# A nanobody interface with a bacterial nucleotidyltransferase domain-containing protein

Target sequence: MVDATVMSAIRAYLDQVREAGIHVSRAVLFGSHARGQGGPDSDIDLVVIAPEFDPRPDRELVRRLWRVRATSDSRIEPIAAGVRQWEREDGSALLELARREGVEVG

Starting nanobody (VHH) sequence: QVQLQESGGGLVQPGGSLRLSCAASGSIDPKTLLGWYRQAPGKQRELVAAILHGGFELYADSVKGRFTISRDNAKNTVYLQMNSLKPEDTAVYYCTAFNFRSQEQYWGQGTQVTVSS

Structure prediction before any mutation:
């Protein structure tokens, strides 16, 4: 069960990412909070899925996710993924972990 | 900037064991995923196992129960213990690292594992 305050932080972050011009279509929480093992200082590991990240996220867009994080919740560790990238097996162990164990949010 | 060096590959009979090692050099982000992929002739590279800093382990279904991934954070080294090896495990095994912040993936040069009677 994901903590309600963690979910609120995620939703606020994704709203700010959208305000920054990234059309977030899906987001997936993984890691300790998705496993119900997160504490107050645990990272919030979050895949942010948007078409602007296809076929691979470029450096400026990744930096934008981190810029929004800096003014939102510093526990958030965003990972950019394209919509088509997320829907196909691309050999990324991190995305595979998120697909297997993640909880869709926002 | 991150360099990965695999070792421990070789020829082994079916049912045998090998232990692969991968030493990482350079600046390692504390939040780095380490893992192993393999590529058999004529096949796509596939995930074998991965481990997060903090110990969460992910395995391909084909190796679960036979392979164990571990890491020694003091030595910046990841290991793959391969037991009960089968001919279908024959492949080049690649060490990989993924940096969360930069989203950069690094690869080693690979080490050959051959399982043959």
């Amino acid at each position: 069960m994901v903590d309600a305050t963690v979910m609120s932080a995620i939703r606020a972050y994704l709203d700010q990412v959208r305000e920054a011009g990234i059309h977030v279509s899906r987001a997936v929480l993984f890691g300790s909070h998705a496993r119900g093992q997160g504490g107050p200082d645990s990272d919030i590991d979050l895949v942010v899925i948007a078409p602007e990240f296809d076929p691979r996220p470029d450096r400026e867009l990744v930096r934008r996710l981190w810029r929004v994080r800096a003014t939102s919740d510093s526990r958030i560790e965003p990972i950019a993924a394209g919509v088509r990238q997320w829907e196909r097996e691309d050999g990324s162990a991190l995305l595979e972990l998120a697909r297997r164990e993640g909880v869709e949010v926002g | 900037q991150v360099q990965l060096q695999e070792s421990g590959g070789g020829l082994v009979q079916p049912g045998g064991s090998l232990r692969l090692s991968c030493a990482a050099s350079g600046s390692i982000d504390p939040k780095t995923l380490l893992g192993w992929y393999r590529q058999a002739p004529g096949k796509q590279r596939e995930l074998v196992a991965a481990i997060l800093h903090g110990g969460f382990e992910l395995y391909a279904d084909s190796v679960k129960g036979r392979f164990t991934i571990s890491r020694d954070n003091a030595k910046n080294t990841v290991y793959l213990q391969m037991n009960s090896l089968k001919p279908e495990d024959t492949a080049v095994y690649y060490c990989t690292a993924f940096n969360f912040r930069s989203q950069e993936q690094y690869w080693g040069q690979g080490t050959q594992v051959t399982v043959s009677s």

The site on the target combines a hydrophobic patch (Phe30, Ile79, Ala93, Leu94, Leu97), an acidic cluster (Asp43, Asp45, Glu77), Trp66, and a charged helical edge (Arg35, Glu96, Arg100, Glu101). All structures and outcomes here are computed predictions, not experimental measurements.

Numbering is sequential along each chain, and residues below belong to the binder unless marked as the target's. Each candidate is built from, and compared with, the reference: the best design so far.

## CDR2 and the helical edge

The first candidate has serine in place of Phe56, which rests against target Arg35, Leu97 and Glu101, and isoleucine in place of Glu57, which has no lasting contact. The pair is predicted to make a better binder and is carried forward. Ser56 keeps target Leu97 and hydrogen-bonds to target Arg35 and Glu101, while Ile57 finds no regular partner. A small hydroxyl may suit this charged edge better than a ring.

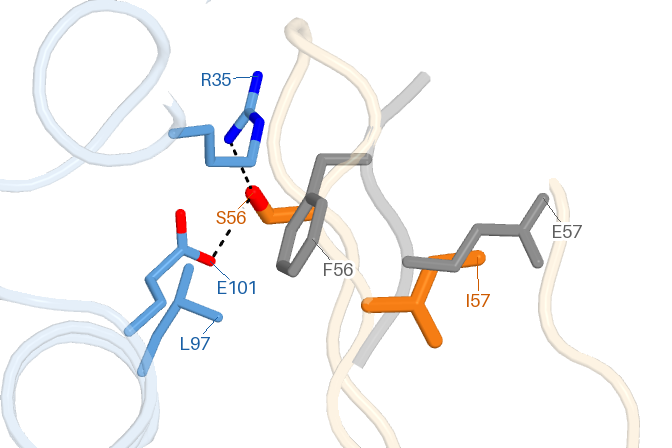
Ser56 and Ile57 with target Arg35, Leu97 and Glu101; old side chains are gray, new ones orange and target residues blue. Dashes in these pictures mark polar contacts in a single prediction; a bond that most other predictions lack is treated as absent in the text.

## The acidic cluster and hydrophobic patch

Arginine in place of Lys31 alters the salt-bridge partner of target Asp43 and Asp45; valine in place of Arg101 alters a contact with target Trp66. One would expect this candidate to bind more weakly, and the reference stands. Val101 keeps its contact, but Arg31 switches to target Glu77, and Gln103 loses its hydrogen bond to the target Ala80 backbone. These lost polar pairings may be the cost.

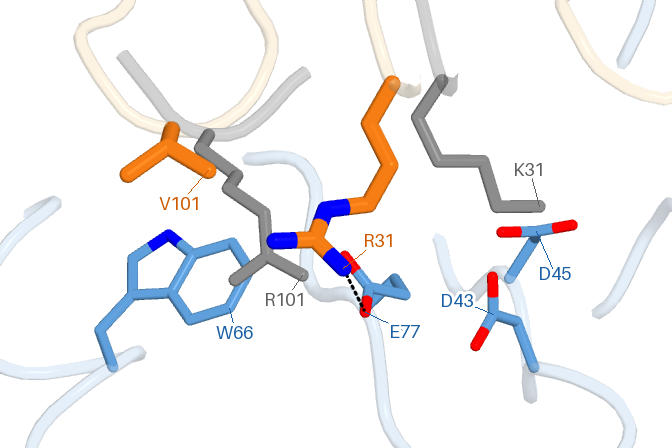
Arg31 and Val101 with target Asp43, Asp45, Trp66 and Glu77.

The next candidate has arginine in place of Leu33, which covers target Ala93 and Leu94, and asparagine in place of Arg101, beside target Trp66. Predicted binding gets far worse, and neither is kept. No reliable pose emerges, though a charge would plausibly be costly against this nonpolar surface.

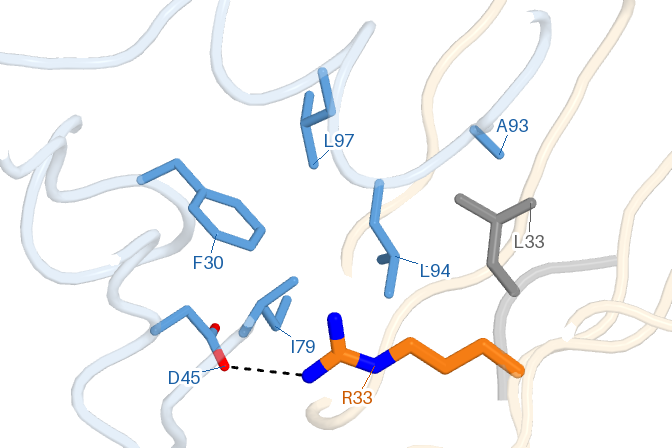
Arg33 with target Phe30, Ile79, Ala93 and Leu94.

Proline in place of Leu58, which meets target Glu96 and Arg100, accompanies alanine in place of Phe100, which lies against target Phe30, Ile79 and Leu94. This candidate is modelled as the weaker binder and is dropped. Both new residues only graze the target, suggesting that they are too short to preserve the packing.

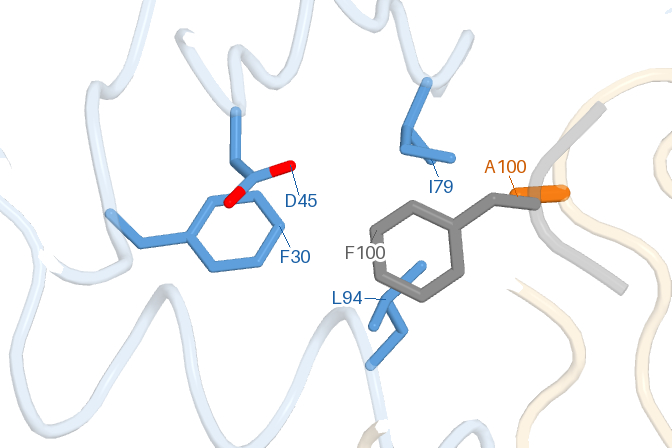
Ala100 with target Phe30, Asp45, Ile79 and Leu94.

Asparagine in place of Lys31, at the target aspartates, comes with glutamate in place of Leu58, at target Glu96 and Arg100. Together they are expected to weaken binding, so the reference stays. Asn31 merely brushes target Glu77, while Glu58 pairs with target Arg35 but approaches target Glu101. His53 now hydrogen-bonds to the target aspartates, apparently without offsetting the lost salt bridges and added repulsion.

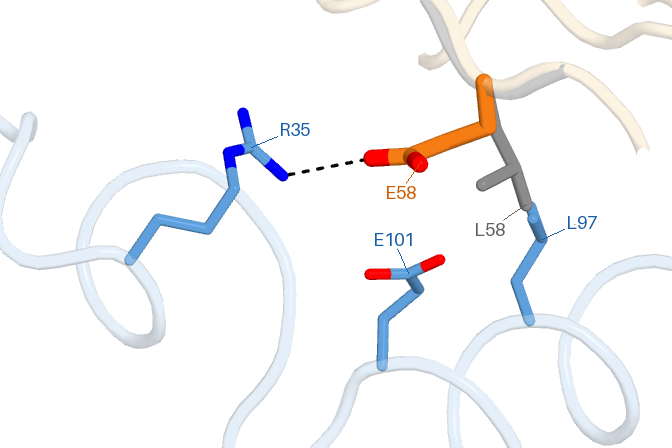
Glu58 with target Arg35, Leu97 and Glu101, the old binder overlaid on the new pose.

Phenylalanine in place of Leu33, over target Ala93 and Leu94, is combined with tryptophan in place of Gln103, which contacts target Val62, Ile79 and Ala80. The computed consequence is a large loss in binding, and both are discarded. The binder cannot be placed with confidence, so crowding by the larger rings is only a conjecture.

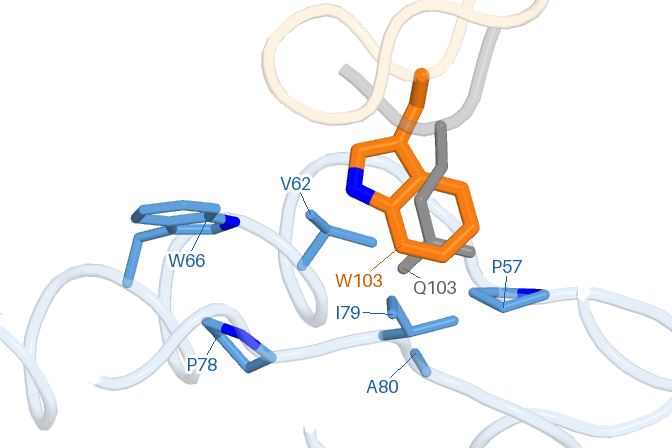
Trp103 with target Val62, Trp66, Ile79 and Ala80.

Another candidate has arginine in place of Gly55, which lacks a regular partner, and leucine in place of Phe100, on target Phe30, Ile79 and Leu94. It is predicted to be a far better binder and becomes the reference. Leu100 sits against target Ile79 and Leu94, where it may fit better than a rigid ring. Arg55 approaches the like-charged target Arg35, however, and the contacts do not explain so large a gain.

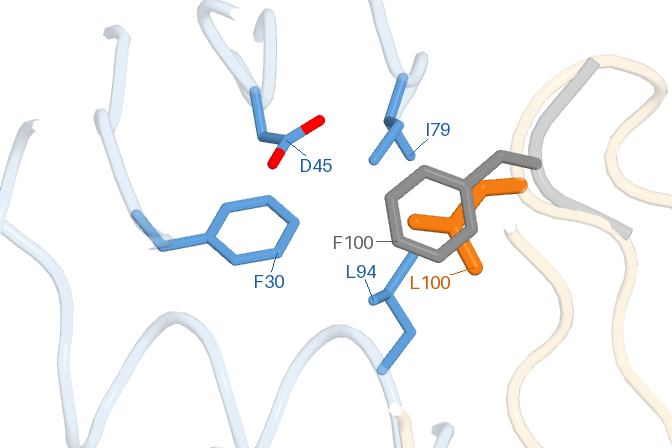
Leu100 with target Phe30, Asp45, Ile79 and Leu94.

## CDR1 and the polar rim

Arginine in place of Pro30, which makes no persistent contact, is paired with isoleucine in place of Tyr59, whose backbone hydrogen-bonds to target Arg100. One would expect tighter binding, and both substitutions are carried forward. Ile59 preserves the backbone bond, while Arg30 forms a salt bridge with target Asp43, plausibly complementing the acidic cluster.

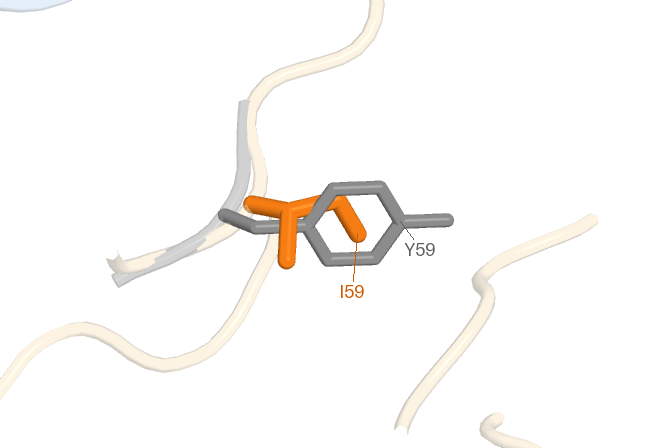
Isoleucine in place of Tyr59, with no target residue near enough to draw.

Arginine in place of Lys31, at the target aspartates, now comes with aspartate in place of Glu104, which pairs with target Arg59. Predicted binding stays about where it was, as does the reference. Arg31 bridges target Asp43, Asp45 and Glu77, while the shorter Asp104 loses its salt bridge. The effects may cancel, or both may be small.

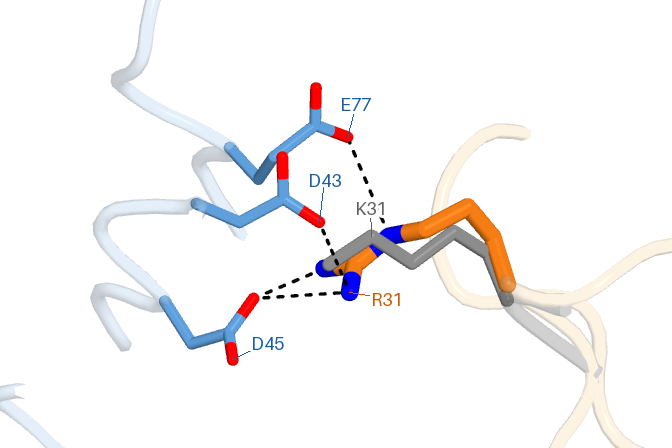
Arg31 with target Asp43, Asp45 and Glu77.

## The CDR2 and CDR3 surfaces

Tryptophan in place of Ile59, backbone-bonded to target Arg100, accompanies phenylalanine in place of Leu100, which in this reference contacts target Phe30, Ile79 and Leu94. The candidate is modelled as much the weaker binder and is dropped. Both positions keep their partners, but Arg55, Asp61 and Arg101 lose polar links to target Gln37, Arg100 and Glu77, respectively. The added bulk may shift the binder.

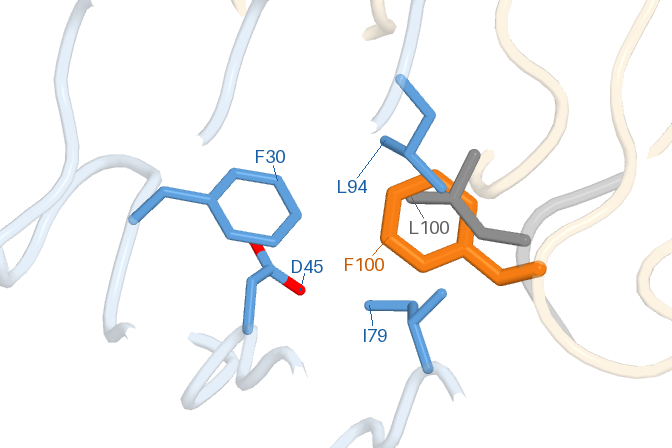
Phe100 with target Phe30, Asp45, Ile79 and Leu94.

Arginine in place of Phe98, which touches target Leu94, is tested with phenylalanine in place of Leu100, on the same patch. They are expected to make binding far weaker, and neither is kept. Arg98 disengages, Phe100 trades target Phe30 for target Asp45, and Gln103 loses its hydrogen bond. Charge and bulk together probably unsettle CDR3.

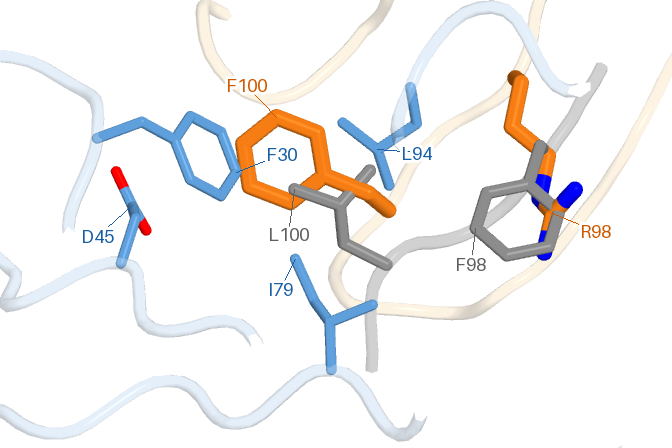
Phe100 and Arg98 with target Phe30, Asp45, Ile79 and Leu94.

Lysine in place of Ile57, which now grazes target Leu97 and Glu101, joins glutamine in place of Glu104, the partner of target Arg59. The computed consequence for binding is essentially no difference, so the reference remains. Lys57 stays peripheral and Gln104 loses contact, suggesting that the Glu104 salt bridge contributes little.

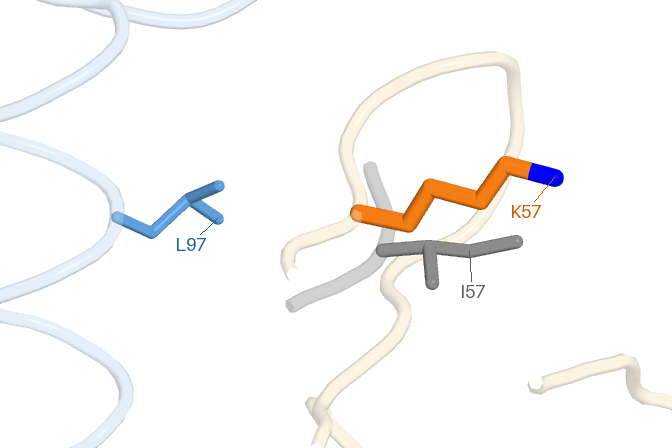
Lys57 with target Leu97.

The next candidate has asparagine in place of Phe98, on target Leu94, and serine in place of Arg101, which lies against target Trp66 and now pairs with target Glu77. It is predicted to be a far poorer binder and is discarded. Both packing partners remain, but Ser101 lacks the salt bridge and the backbone hydrogen bond that Arg101 makes to target Trp66. Those losses and the smaller nonpolar surface may be responsible.

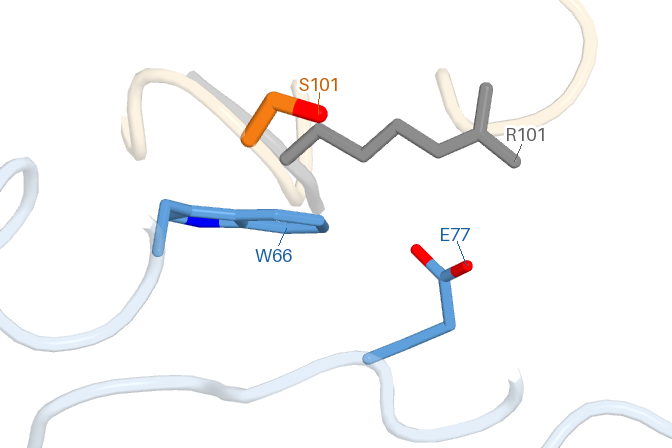
Ser101 with target Trp66 and Glu77.

Isoleucine in place of Leu58, at target Glu96 and Arg100, comes with proline in place of Leu100, on the hydrophobic patch. One would expect far weaker binding, and the reference stands. Ile58 keeps its partners and adds target Leu97, but Pro100 scarcely reaches the patch and Arg30 loses its salt bridge. Proline may both underfill the site and constrain the loop.

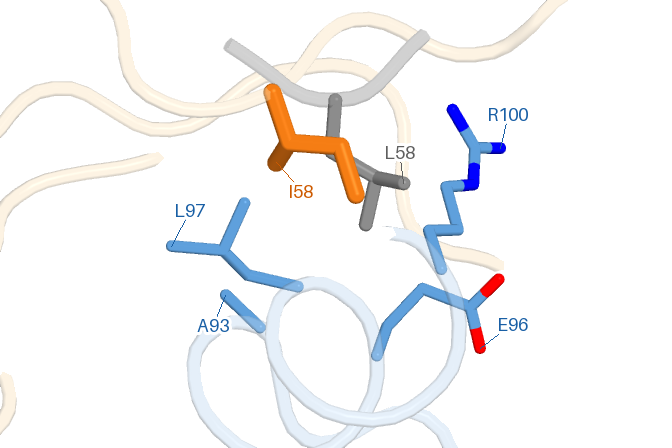
Ile58 with target Ala93, Glu96, Leu97 and Arg100.

## CDR1 over the hydrophobic patch

Isoleucine in place of Leu33, over target Ala93 and Leu94, accompanies alanine in place of Arg101, at target Trp66 and Glu77. Predicted binding gets far worse, and neither is kept. Ile33 retains only target Leu94, while Ala101 brushes target Trp66 and cannot form the salt bridge. Altered branching and reduced reach may both contribute.

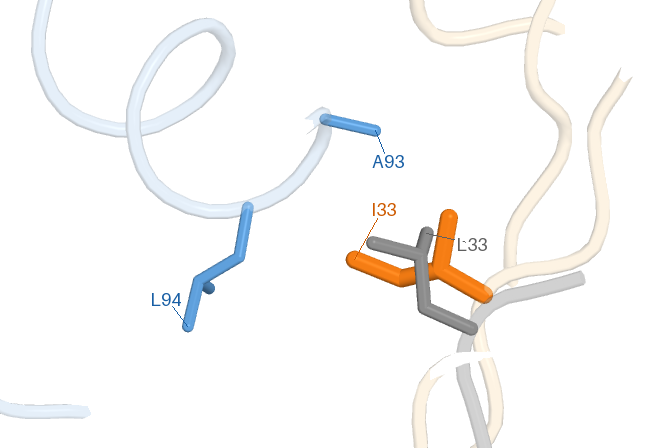
Ile33 with target Ala93 and Leu94.

Isoleucine in place of Lys31, in the acidic cluster, is combined with phenylalanine in place of Leu33, over target Ala93 and Leu94. This candidate is modelled as a far weaker binder and is dropped. Phe33 keeps those partners, but Ile31 meets target Trp66 instead of the aspartates, and Ile59 loses its backbone bond. Lost charge pairing and a displaced fit are plausible causes.

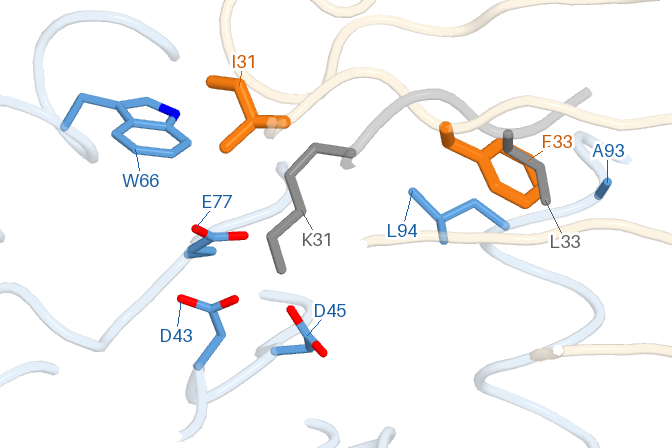
Ile31 and Phe33 with target Asp43, Asp45, Trp66, Glu77, Ala93 and Leu94.

## The complete interface

The best design carries Arg30, Arg55, Ser56, Ile57, Ile59 and Leu100. It is predicted to bind far better than the starting nanobody, with a confidently modelled interface.

Final sequence: QVQLQESGGGLVQPGGSLRLSCAASGSIDRKTLLGWYRQAPGKQRELVAAILHGRSILIADSVKGRFTISRDNAKNTVYLQMNSLKPEDTAVYYCTAFNLRSQEQYWGQGTQVTVSS

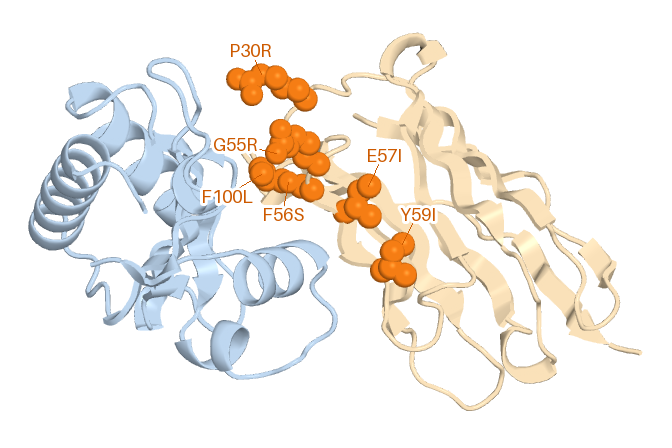
The final complex, with the target pale blue, the binder pale orange and side chains that differ from the start as orange spheres.

Because substitutions come in pairs, preferences at single positions are inferences. On the hydrophobic patch, the predictions favor leucine at binder positions 33 and 100 and phenylalanine at 98. They favor long, positive side chains at 30, 31 and 101 for the acidic cluster, with Arg101 also covering target Trp66. Leu58 and a small polar residue at 56 suit the helical edge, although Ser56 ultimately retains only its contact with target Leu97. Tyr37 and Gln103 supply hydrogen bonds to the target backbone, and Arg55 to target Gln37, while positions 57 and 104 appear tolerant.

The predictions disfavor candidates with charge or aromatic bulk at 33, polar residues at 98, or alanine, proline or phenylalanine at 100. The same holds for tryptophan at 59 or 103, and for loss of the positive charge at 31 or 101.